# Replacements in a minibinder against Abitram

The target is the protein Abitram from Vitrella brassicaformis.

Target sequence: MDGDAPPHGEKGRSSLGFRQLFPPFVQRYFTRLYCLDAAGCPGEDHYVLQHVNHLLVVGLAPSHPLVAAQPPPGGGQLRLRFTEEALASQVSGKRKRGSLSLKPETTICVCEVDSPSDADGTRHVLSYDIRACVNGDLVEVNERLVDNPLLLWDERQEGEGWVAIIKASQRATRHLVTSAEYQRRRAADMNE

Starting binder: SSFEFAEGEYSEEELEEILEMYDEIDEYLEEYGDPGELEEFRREYHLLIRFMQLALILIRRAR

In silico complex, binder last:
Amino acid sequence: MDGDAPPHGEKGRSSLGFRQLFPPFVQRYFTRLYCLDAAGCPGEDHYVLQHVNHLLVVGLAPSHPLVAAQPPPGGGQLRLRFTEEALASQVSGKRKRGSLSLKPETTICVCEVDSPSDADGTRHVLSYDIRACVNGDLVEVNERLVDNPLLLWDERQEGEGWVAIIKASQRATRHLVTSAEYQRRRAADMNE
Amino acid sequence: SSFEFAEGEYSEEELEEILEMYDEIDEYLEEYGDPGELEEFRREYHLLIRFMQLALILIRRAR
């Protein structure tokens, strides 16, 4: 309002980045965990981001067979659908009347992929159930995956390719492994 | 039962303050930042921001 207000319109200063604006305490409750062989399916690994306030993010780990393969060109050979129960139980979209209780093996969504790489011309459809990995209550699913399943190949895995957000107690993650253990267990598999 | 948090969880007031900070940073970068900085900020923090928004919804509904 007056002339002594700092003119923060110097665009060259923006190179300092947003991280200097955030206190470190925001990051202290973010822990990356993994569910190996989800639902007893060998190699179907999921990541689980455990965050403050007992919210978890579930997505596919890099070792999961679906995303370990190259993404189909253009994504037209992918179909991803959430269960009707998951879509109906989201907190943010509708007033919650009954939460969807999840077990570690509960399917949240199914992704099918056509394999055009089969040289004999036969279409093979691979189908993968993406699991909750924990006991808990469903909070939200990433509906963007329906129209854009290629997001599952997001290089960050914590990026926009997450599958579900789940509310779970601290005990619900006791069967999950650390990032170090995940790397150790899956590095051995690559040596075979 | 109502929403429960472990030791060290953010309170409703803390979540509101943090979300307000994120909004202010987003507005600042949108007006004065480089497009790459805004994209990086949104990409780096979108899950954290969404977690806090959902936590607020759950806390408010439990009261």
């Amino acid at each position: 309002m007056d002339g002594d207000a700092p003119p923060h319109g110097e665009k060259g200063r923006s190179s300092l980045g947003f991280r200097q604006l955030f206190p470190p305490f925001v990051q202290r409750y973010f822990t990356r965990l993994y569910c190996l062989d989800a639902a007893g399916c060998p190699g179907e690994d999921h990541y689980v981001l455990q965050h403050v306030n007992h919210l978890l993010v579930v997505g596919l780990a890099p070792s999961h067979p679906l995303v370990a393969a190259q993404p189909p060109p253009g994504g037209g050979q992918l179909r991803l659908r959430f269960t009707e129960e998951a879509l109906a139980s989201q907190v943010s979209g509708k007033r919650k009347r009954g939460s969807l209780s999840l077990k570690p093996e509960t399917t949240i969504c199914v992704c099918e992929v056509d394999s055009p790489s089969d040289a004999d011309g036969t279409r093979h459809v691979l189908s993968y159930d993406i699991r909750a990995c924990v006991n808990g209550d469903l909070v939200e699913v990433n509906e963007r995956l329906v129209d854009n399943p290629l997001l599952l190949w997001d290089e960050r895995q914590e990026g926009e390719g997450w599958v579900a957000i789940i509310k779970a107690s601290q005990r619900a993650t006791r069967h999950l492994v650390t990032s170090a253990e995940y790397q150790r267990r899956r590095a051995a598999d690559m040596n075979e | 039962s109502s929403f429960e948090f472990a030791e060290g969880e953010y309170s409703e007031e803390e979540l509101e303050e943090i979300l307000e900070m994120y909004d202010e940073i987003d507005e600042y970068l949108e007006e004065y930042g480089d497009p790459g900085e805004l994209e990086e900020f949104r990409r780096e923090y979108h899950l954290l921001i969404r977690f806090m928004q959902l936590a607020l919804i759950l806390i408010r509904r439990a009261r």

All structures and effects described here are computed predictions, plausible but never checked by measurement.

## The N-terminal loop and first helix

Binder E7 lies in the N-terminal loop and has no lasting contact with the target. Does E7P make this binder stickier?

Prediction: Yes, much stickier, and this mutant becomes the running best. P7 makes no lasting contact either, but binder Y10 gains a hydrogen bond to the backbone of target Q27, and binder E14 and E17 settle against target F25. Binder F3 and F5 leave target K167 and N53. Proline restricts the backbone, so it may favor a loop shape that fits better.

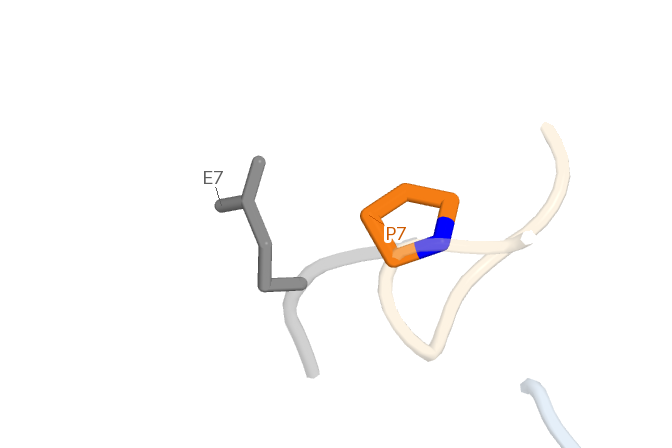
E7P, with the old binder overlaid on the new pose and no target residue near enough to draw; close-ups show old side chains in gray, new ones in orange and target residues in blue. Each close-up shows one of several predicted models, with close polar atoms joined by dashes; the text follows the consensus of the predictions, so the two can differ.

In the first helix, binder E17 rests on target P23 and F25, and binder Y28 on target H8. Will E17Y with Y28S let the binder engage the target more strongly?

Prediction: No, less strongly, so neither is kept. Y17 finds no stable partner, while S28 lies against target F18. Losing the contacts at 17 or the aromatic surface at 28 could be responsible.

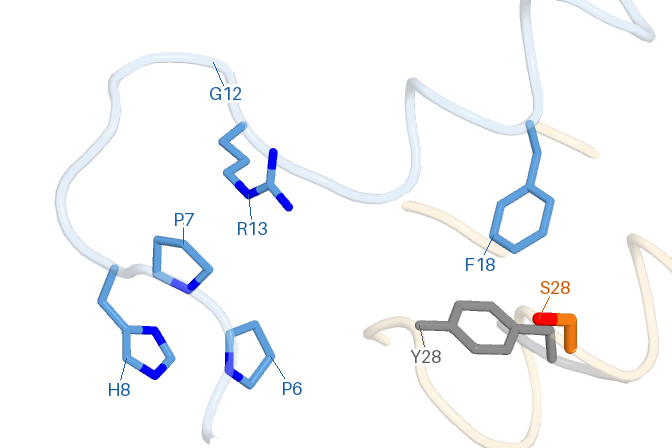
Y28S, with target H8, R13 and F18 among the residues shown.

Binder Y10, in the loop, touches target F25 and V52 and hydrogen-bonds with the backbone of F25 and Q27, while its own backbone bonds to target N53. Binder E17 lies on target P23 and F25. What's the effect of Y10H with E17R on binding?

Prediction: Strongly negative, and the running best stands. The pose moves, H10 retains only target F25, and R17 has no lasting contact. The shorter, more polar histidine may anchor the loop poorly, although E17R could share the blame.

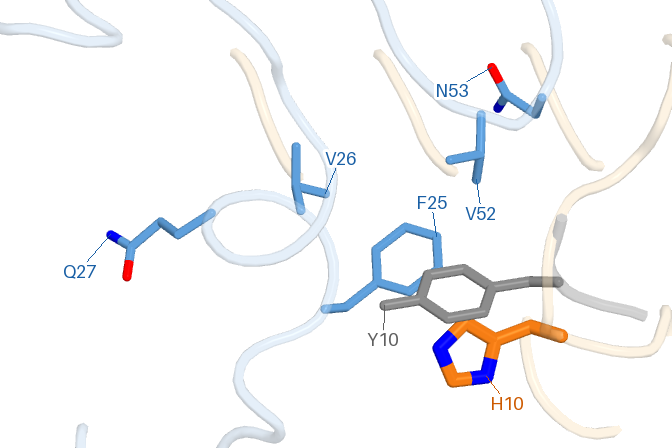
Y10H beside target F25, Q27, V52 and N53.

## Around target N53

In the second helix, binder A55 sits against target N53 and binder L58 against target V91. Do A55V and L58I together make the binder stickier?

Prediction: No, far less sticky, and both are dropped. V55 touches target N53 and L55, and I58 switches to target V139. Binder E40 gains a salt bridge to target R19, but binder Y10 and E14 come off target F25. Both new side chains branch close to the backbone, which suits helices less well and may disturb a close fit.

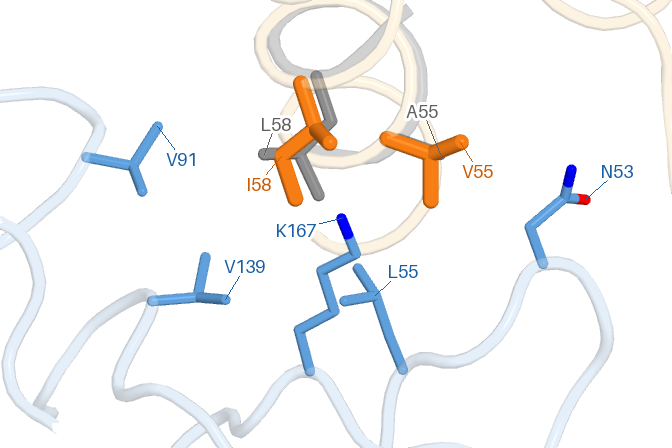
A55V and L58I among target N53, L55, V91, V139 and K167.

Binder E9, in the loop, leans on target N53, and binder M21, in the first helix, on target F22 and P23. Will E9K with M21F let the binder engage more strongly?

Prediction: No, much less strongly, so the running best is unchanged. K9 only grazes target N53, and F21 meets target L21 and F22. Binder Y10, E14 and E17 all lose their packing against target F25. Either the charge reversal or the rigid new ring might be the cause.

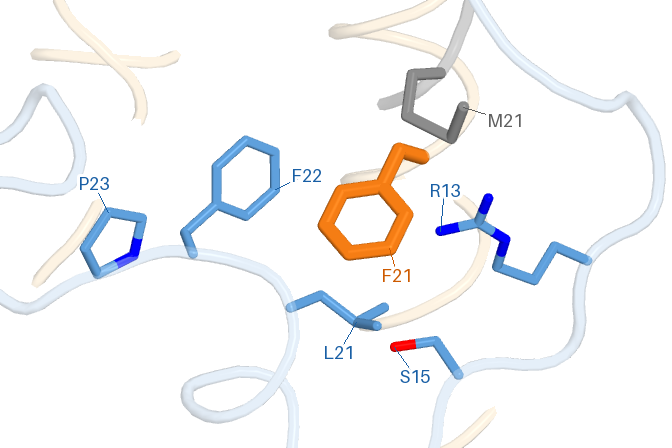
M21F near target L21, F22 and P23.

What's the effect on binding of E9S alone, at that same loop position beside target N53?

Prediction: Strongly negative, and it is set aside. S9 still touches target N53, but the binder repositions, and its Y10 loses target F25 and the hydrogen bond to Q27. With both lysine and serine appearing in poorer mutants, glutamate's negative charge or reach probably helps place the loop.

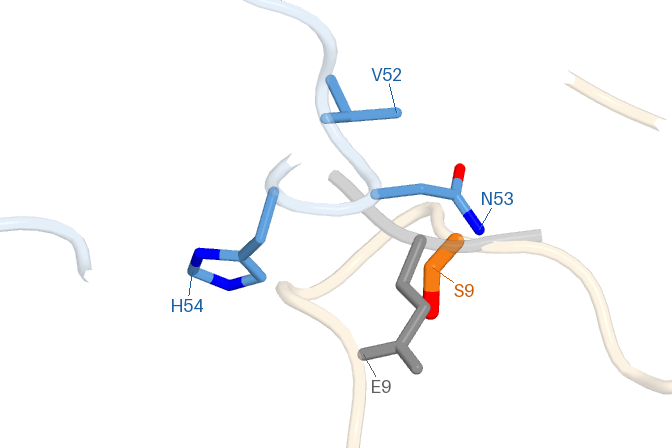
E9S next to target V52, N53 and H54.

## Around target H51

Binder L48, midway along the second helix, lies against target R28 and H51. Does L48E make the binder stickier?

Prediction: No, far less sticky, so leucine stays. E48 merely brushes target Q27 and R28, with no salt bridge to the arginine, and binder Y10 and E14 leave target F25. The likely problem is exchanging hydrophobic packing for a charge that prefers water.

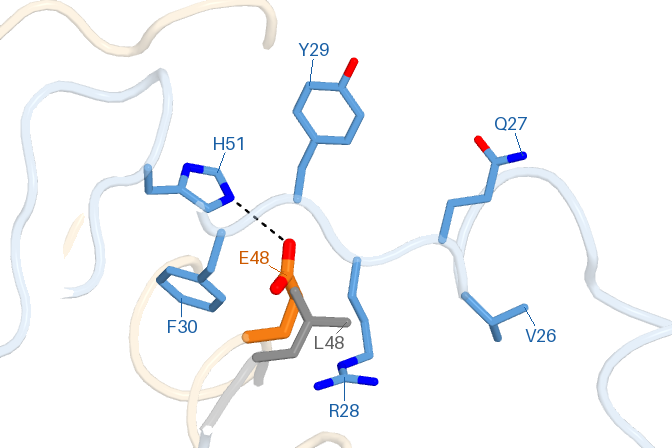
L48E with target Q27, R28, F30 and H51 among the residues shown.

Binder Y10 touches target F25 and V52 and hydrogen-bonds to F25, Q27 and N53. Binder F51, in the second helix, contacts target F30, H51, L55, L56, V57 and I165. Will Y10L with F51V let the binder engage more strongly?

Prediction: Yes, more strongly. This mutant becomes the running best, carrying both replacements forward with E7P. In an altered pose, L10 rests on target Y29 and V52 and keeps its backbone bond to N53, while V51 retains target F30, H51 and L55. Binder F5, Y45 and L48 gain target F25, P23 and V26, respectively.

The smaller hydrophobic side chains may let the binder seat itself better, but neither can be credited separately. Binder E14 and E17 leave target F25 here too, so that loss need not be harmful.

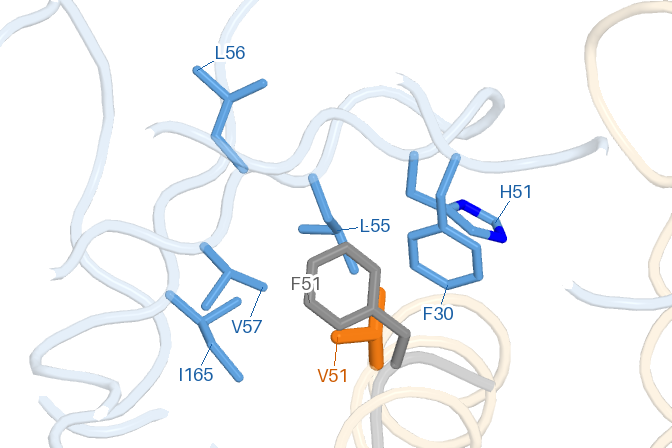
F51V among target F30, H51, L55, L56, V57 and I165.

## Along the loop and both helices

Binder G8, in the loop, just skims target Y29 and V52. What's the effect of G8H on binding?

Prediction: Neutral, and it is not adopted. Histidine skims the same residues, apparently adding little useful surface. Elsewhere, binder F5 leaves target F25, and binder R61 comes near the similarly charged target K96.

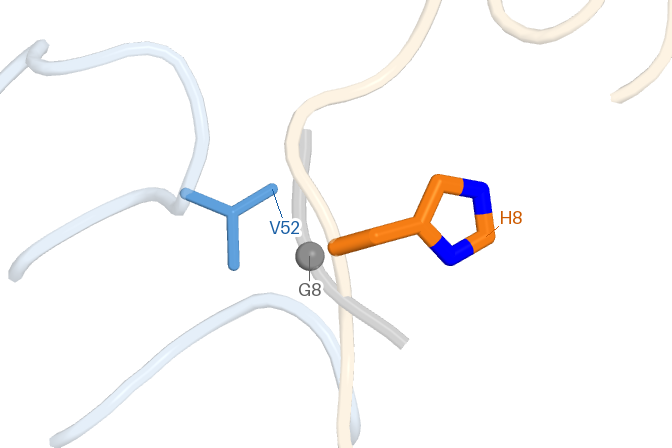
G8H near target V52.

Binder E30, in the first helix, and E39, in the second, have no lasting target partners. Do the charge reversals E30K and E39R make the binder stickier?

Prediction: No, about equally sticky, so the running best remains. Neither new side chain engages the target, and binder F5 loses target F25. These charges probably sit too far from the target to matter much.

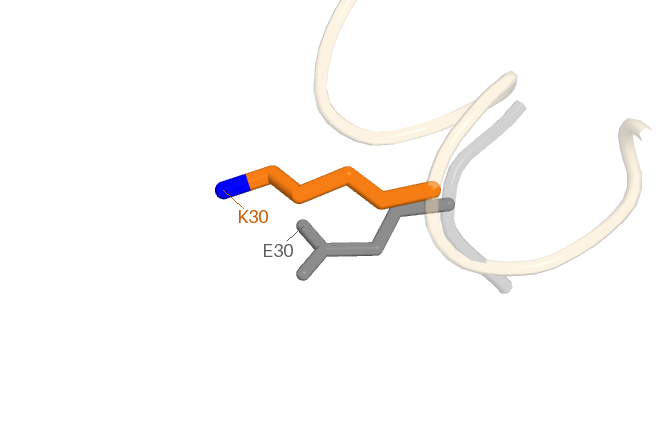
E30K, with no target residue near enough to draw.

Binder Y32, late in the first helix, also lacks a stable target contact. Will Y32N let the binder engage more strongly?

Prediction: No, about as strongly, and it is not kept. Asparagine also stays clear of the target, suggesting that the ring contributes little to the interface.

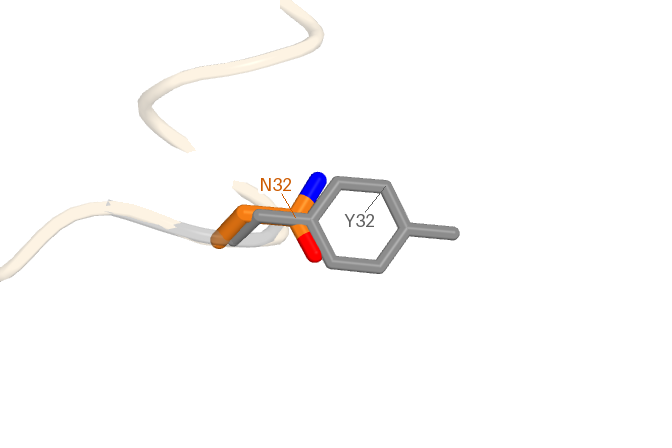
Y32N, with no target residues in drawing range.

Binder G8 skims target Y29 and V52, while binder Y22, in the first helix, rests on target F22. What's the effect of G8H with Y22F?

Prediction: Neutral, and neither is carried forward. H8 only grazes target V52. The binder's new F22 moves to target F25, which binder Y45 and L48 also gain and binder F5 and I18 lose. The hydrophobic contacts seem to be reshuffled without net benefit.

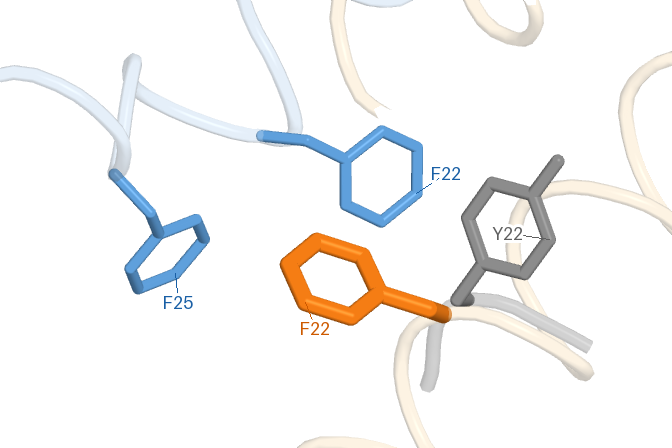
Binder Y22F beside target F22 and F25.

Binder S2, at the tip of the N-terminal loop, has no lasting contact. Does S2I make the binder stickier?

Prediction: No, about equally sticky, so serine stays. I2 reaches target F25, but a contact from a presumably mobile chain end may be worth little.

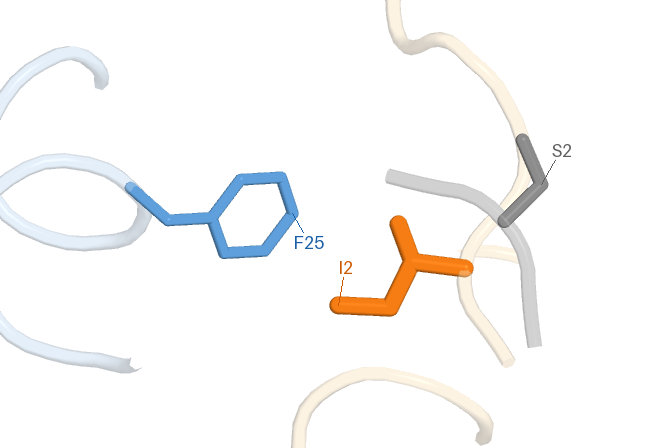
S2I beside target F25.

In the loop, binder G8 brushes target Y29 and V52, and binder S11 has no stable partner. Will G8H with S11T let the binder engage more strongly?

Prediction: No, about as strongly, leaving the running best in place. H8 makes the same glancing contacts, and T11 stays off the target. Its extra methyl group seems to have nothing to rest on.

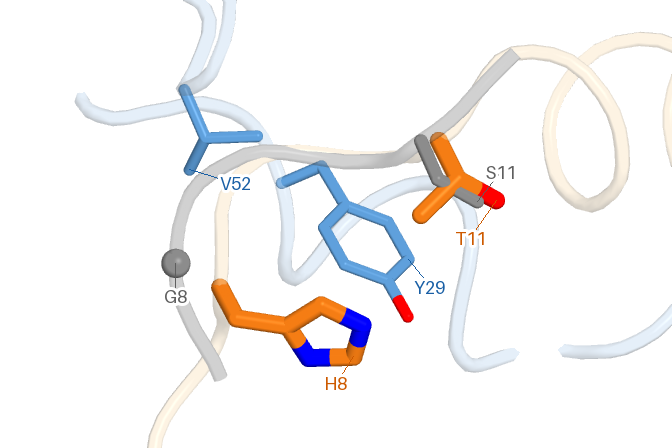
G8H and S11T, shown with target Y29 and V52.

Neither binder E4, in the loop, nor binder Y32, in the first helix, holds a target contact. What's the effect of E4F with Y32N?

Prediction: Neutral, and both are set aside. F4 lands on target P23, while N32 stays free. Binder I18 loses target F25 and binder M52 loses target H51, which may offset the new packing.

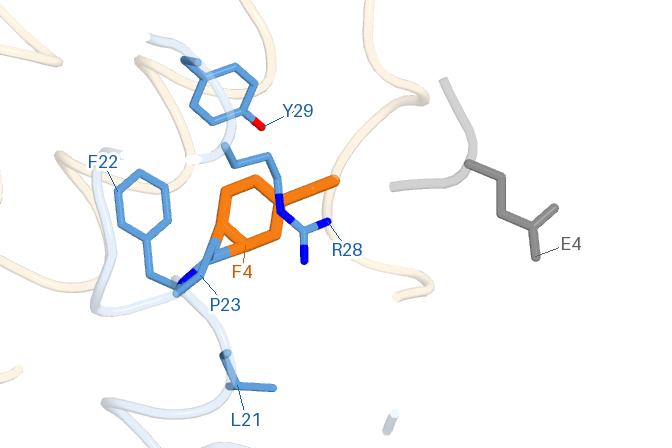
E4F, with the old binder overlaid on the new pose, near target F22, P23, R28 and Y29.

Binder S2 has no lasting partner, and binder Y22 lies on target F22. Do S2I and Y22F together make the binder stickier?

Prediction: No, about equally sticky, and the running best holds. This time I2 makes no lasting contact, supporting the idea of a loose chain end. The binder's F22 stays on target F22. Both mutants containing Y22F suggest that the tyrosine hydroxyl is dispensable.

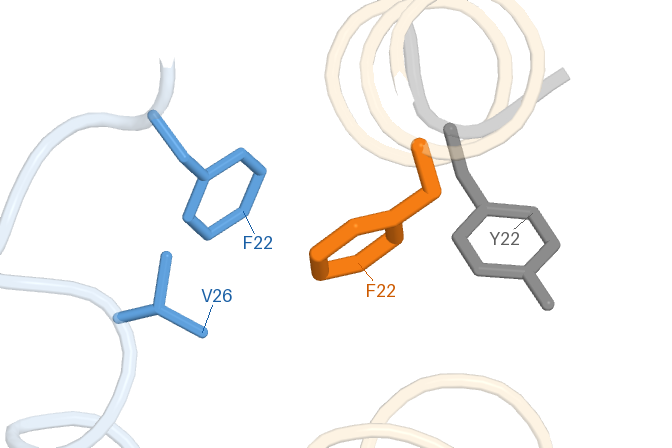
Binder Y22F beside target F22 and V26.

## What the target wants from a binder

The best design overall carries E7P, Y10L and F51V. It is predicted to bind far better than the starting binder, with a confidently modelled interface.

Final binder: SSFEFAPGELSEEELEEILEMYDEIDEYLEEYGDPGELEEFRREYHLLIRVMQLALILIRRAR

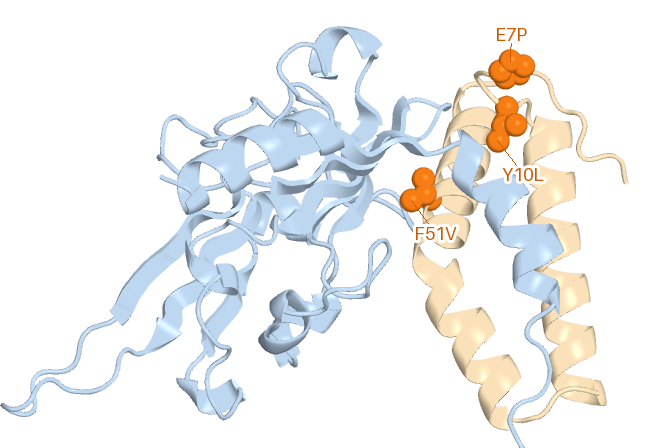
The whole final complex, with the target in pale blue, the binder in pale orange and side chains that differ from the start as orange spheres.

The predictions favor a hydrophobic face on the second helix. Binder L47, L48, V51, M52 and L54 cover target V26, F30, H51, L55, V57, W162 and I165, while binder A55 and L58 meet target N53 and V91. Further nonpolar and aromatic side chains cover the target's exposed phenylalanines: binder F41 and Y45 on F18, binder M21, Y22 and I25 on F22, and binder F3, F5 and I18 on F25.

In the loop, the predictions favor proline at 7 and glutamate at 9, which touches target N53 and hydrogen-bonds to H54. Leucine at 10 is favored in combination with valine at 51.

Modelled salt bridges border this surface, joining binder E40 and E44 to target R19, binder R43 to target E160, and binder R50 to target E140. No mutant tests them directly.

The predictions argue against glutamate at binder position 48 and serine at 9, and against the pairs E17Y with Y28S, Y10H with E17R, A55V with L58I, and E9K with M21F. The replacements tried at binder positions 2, 4, 8, 11, 22, 30, 32 and 39 make little predicted difference, even when they add a contact.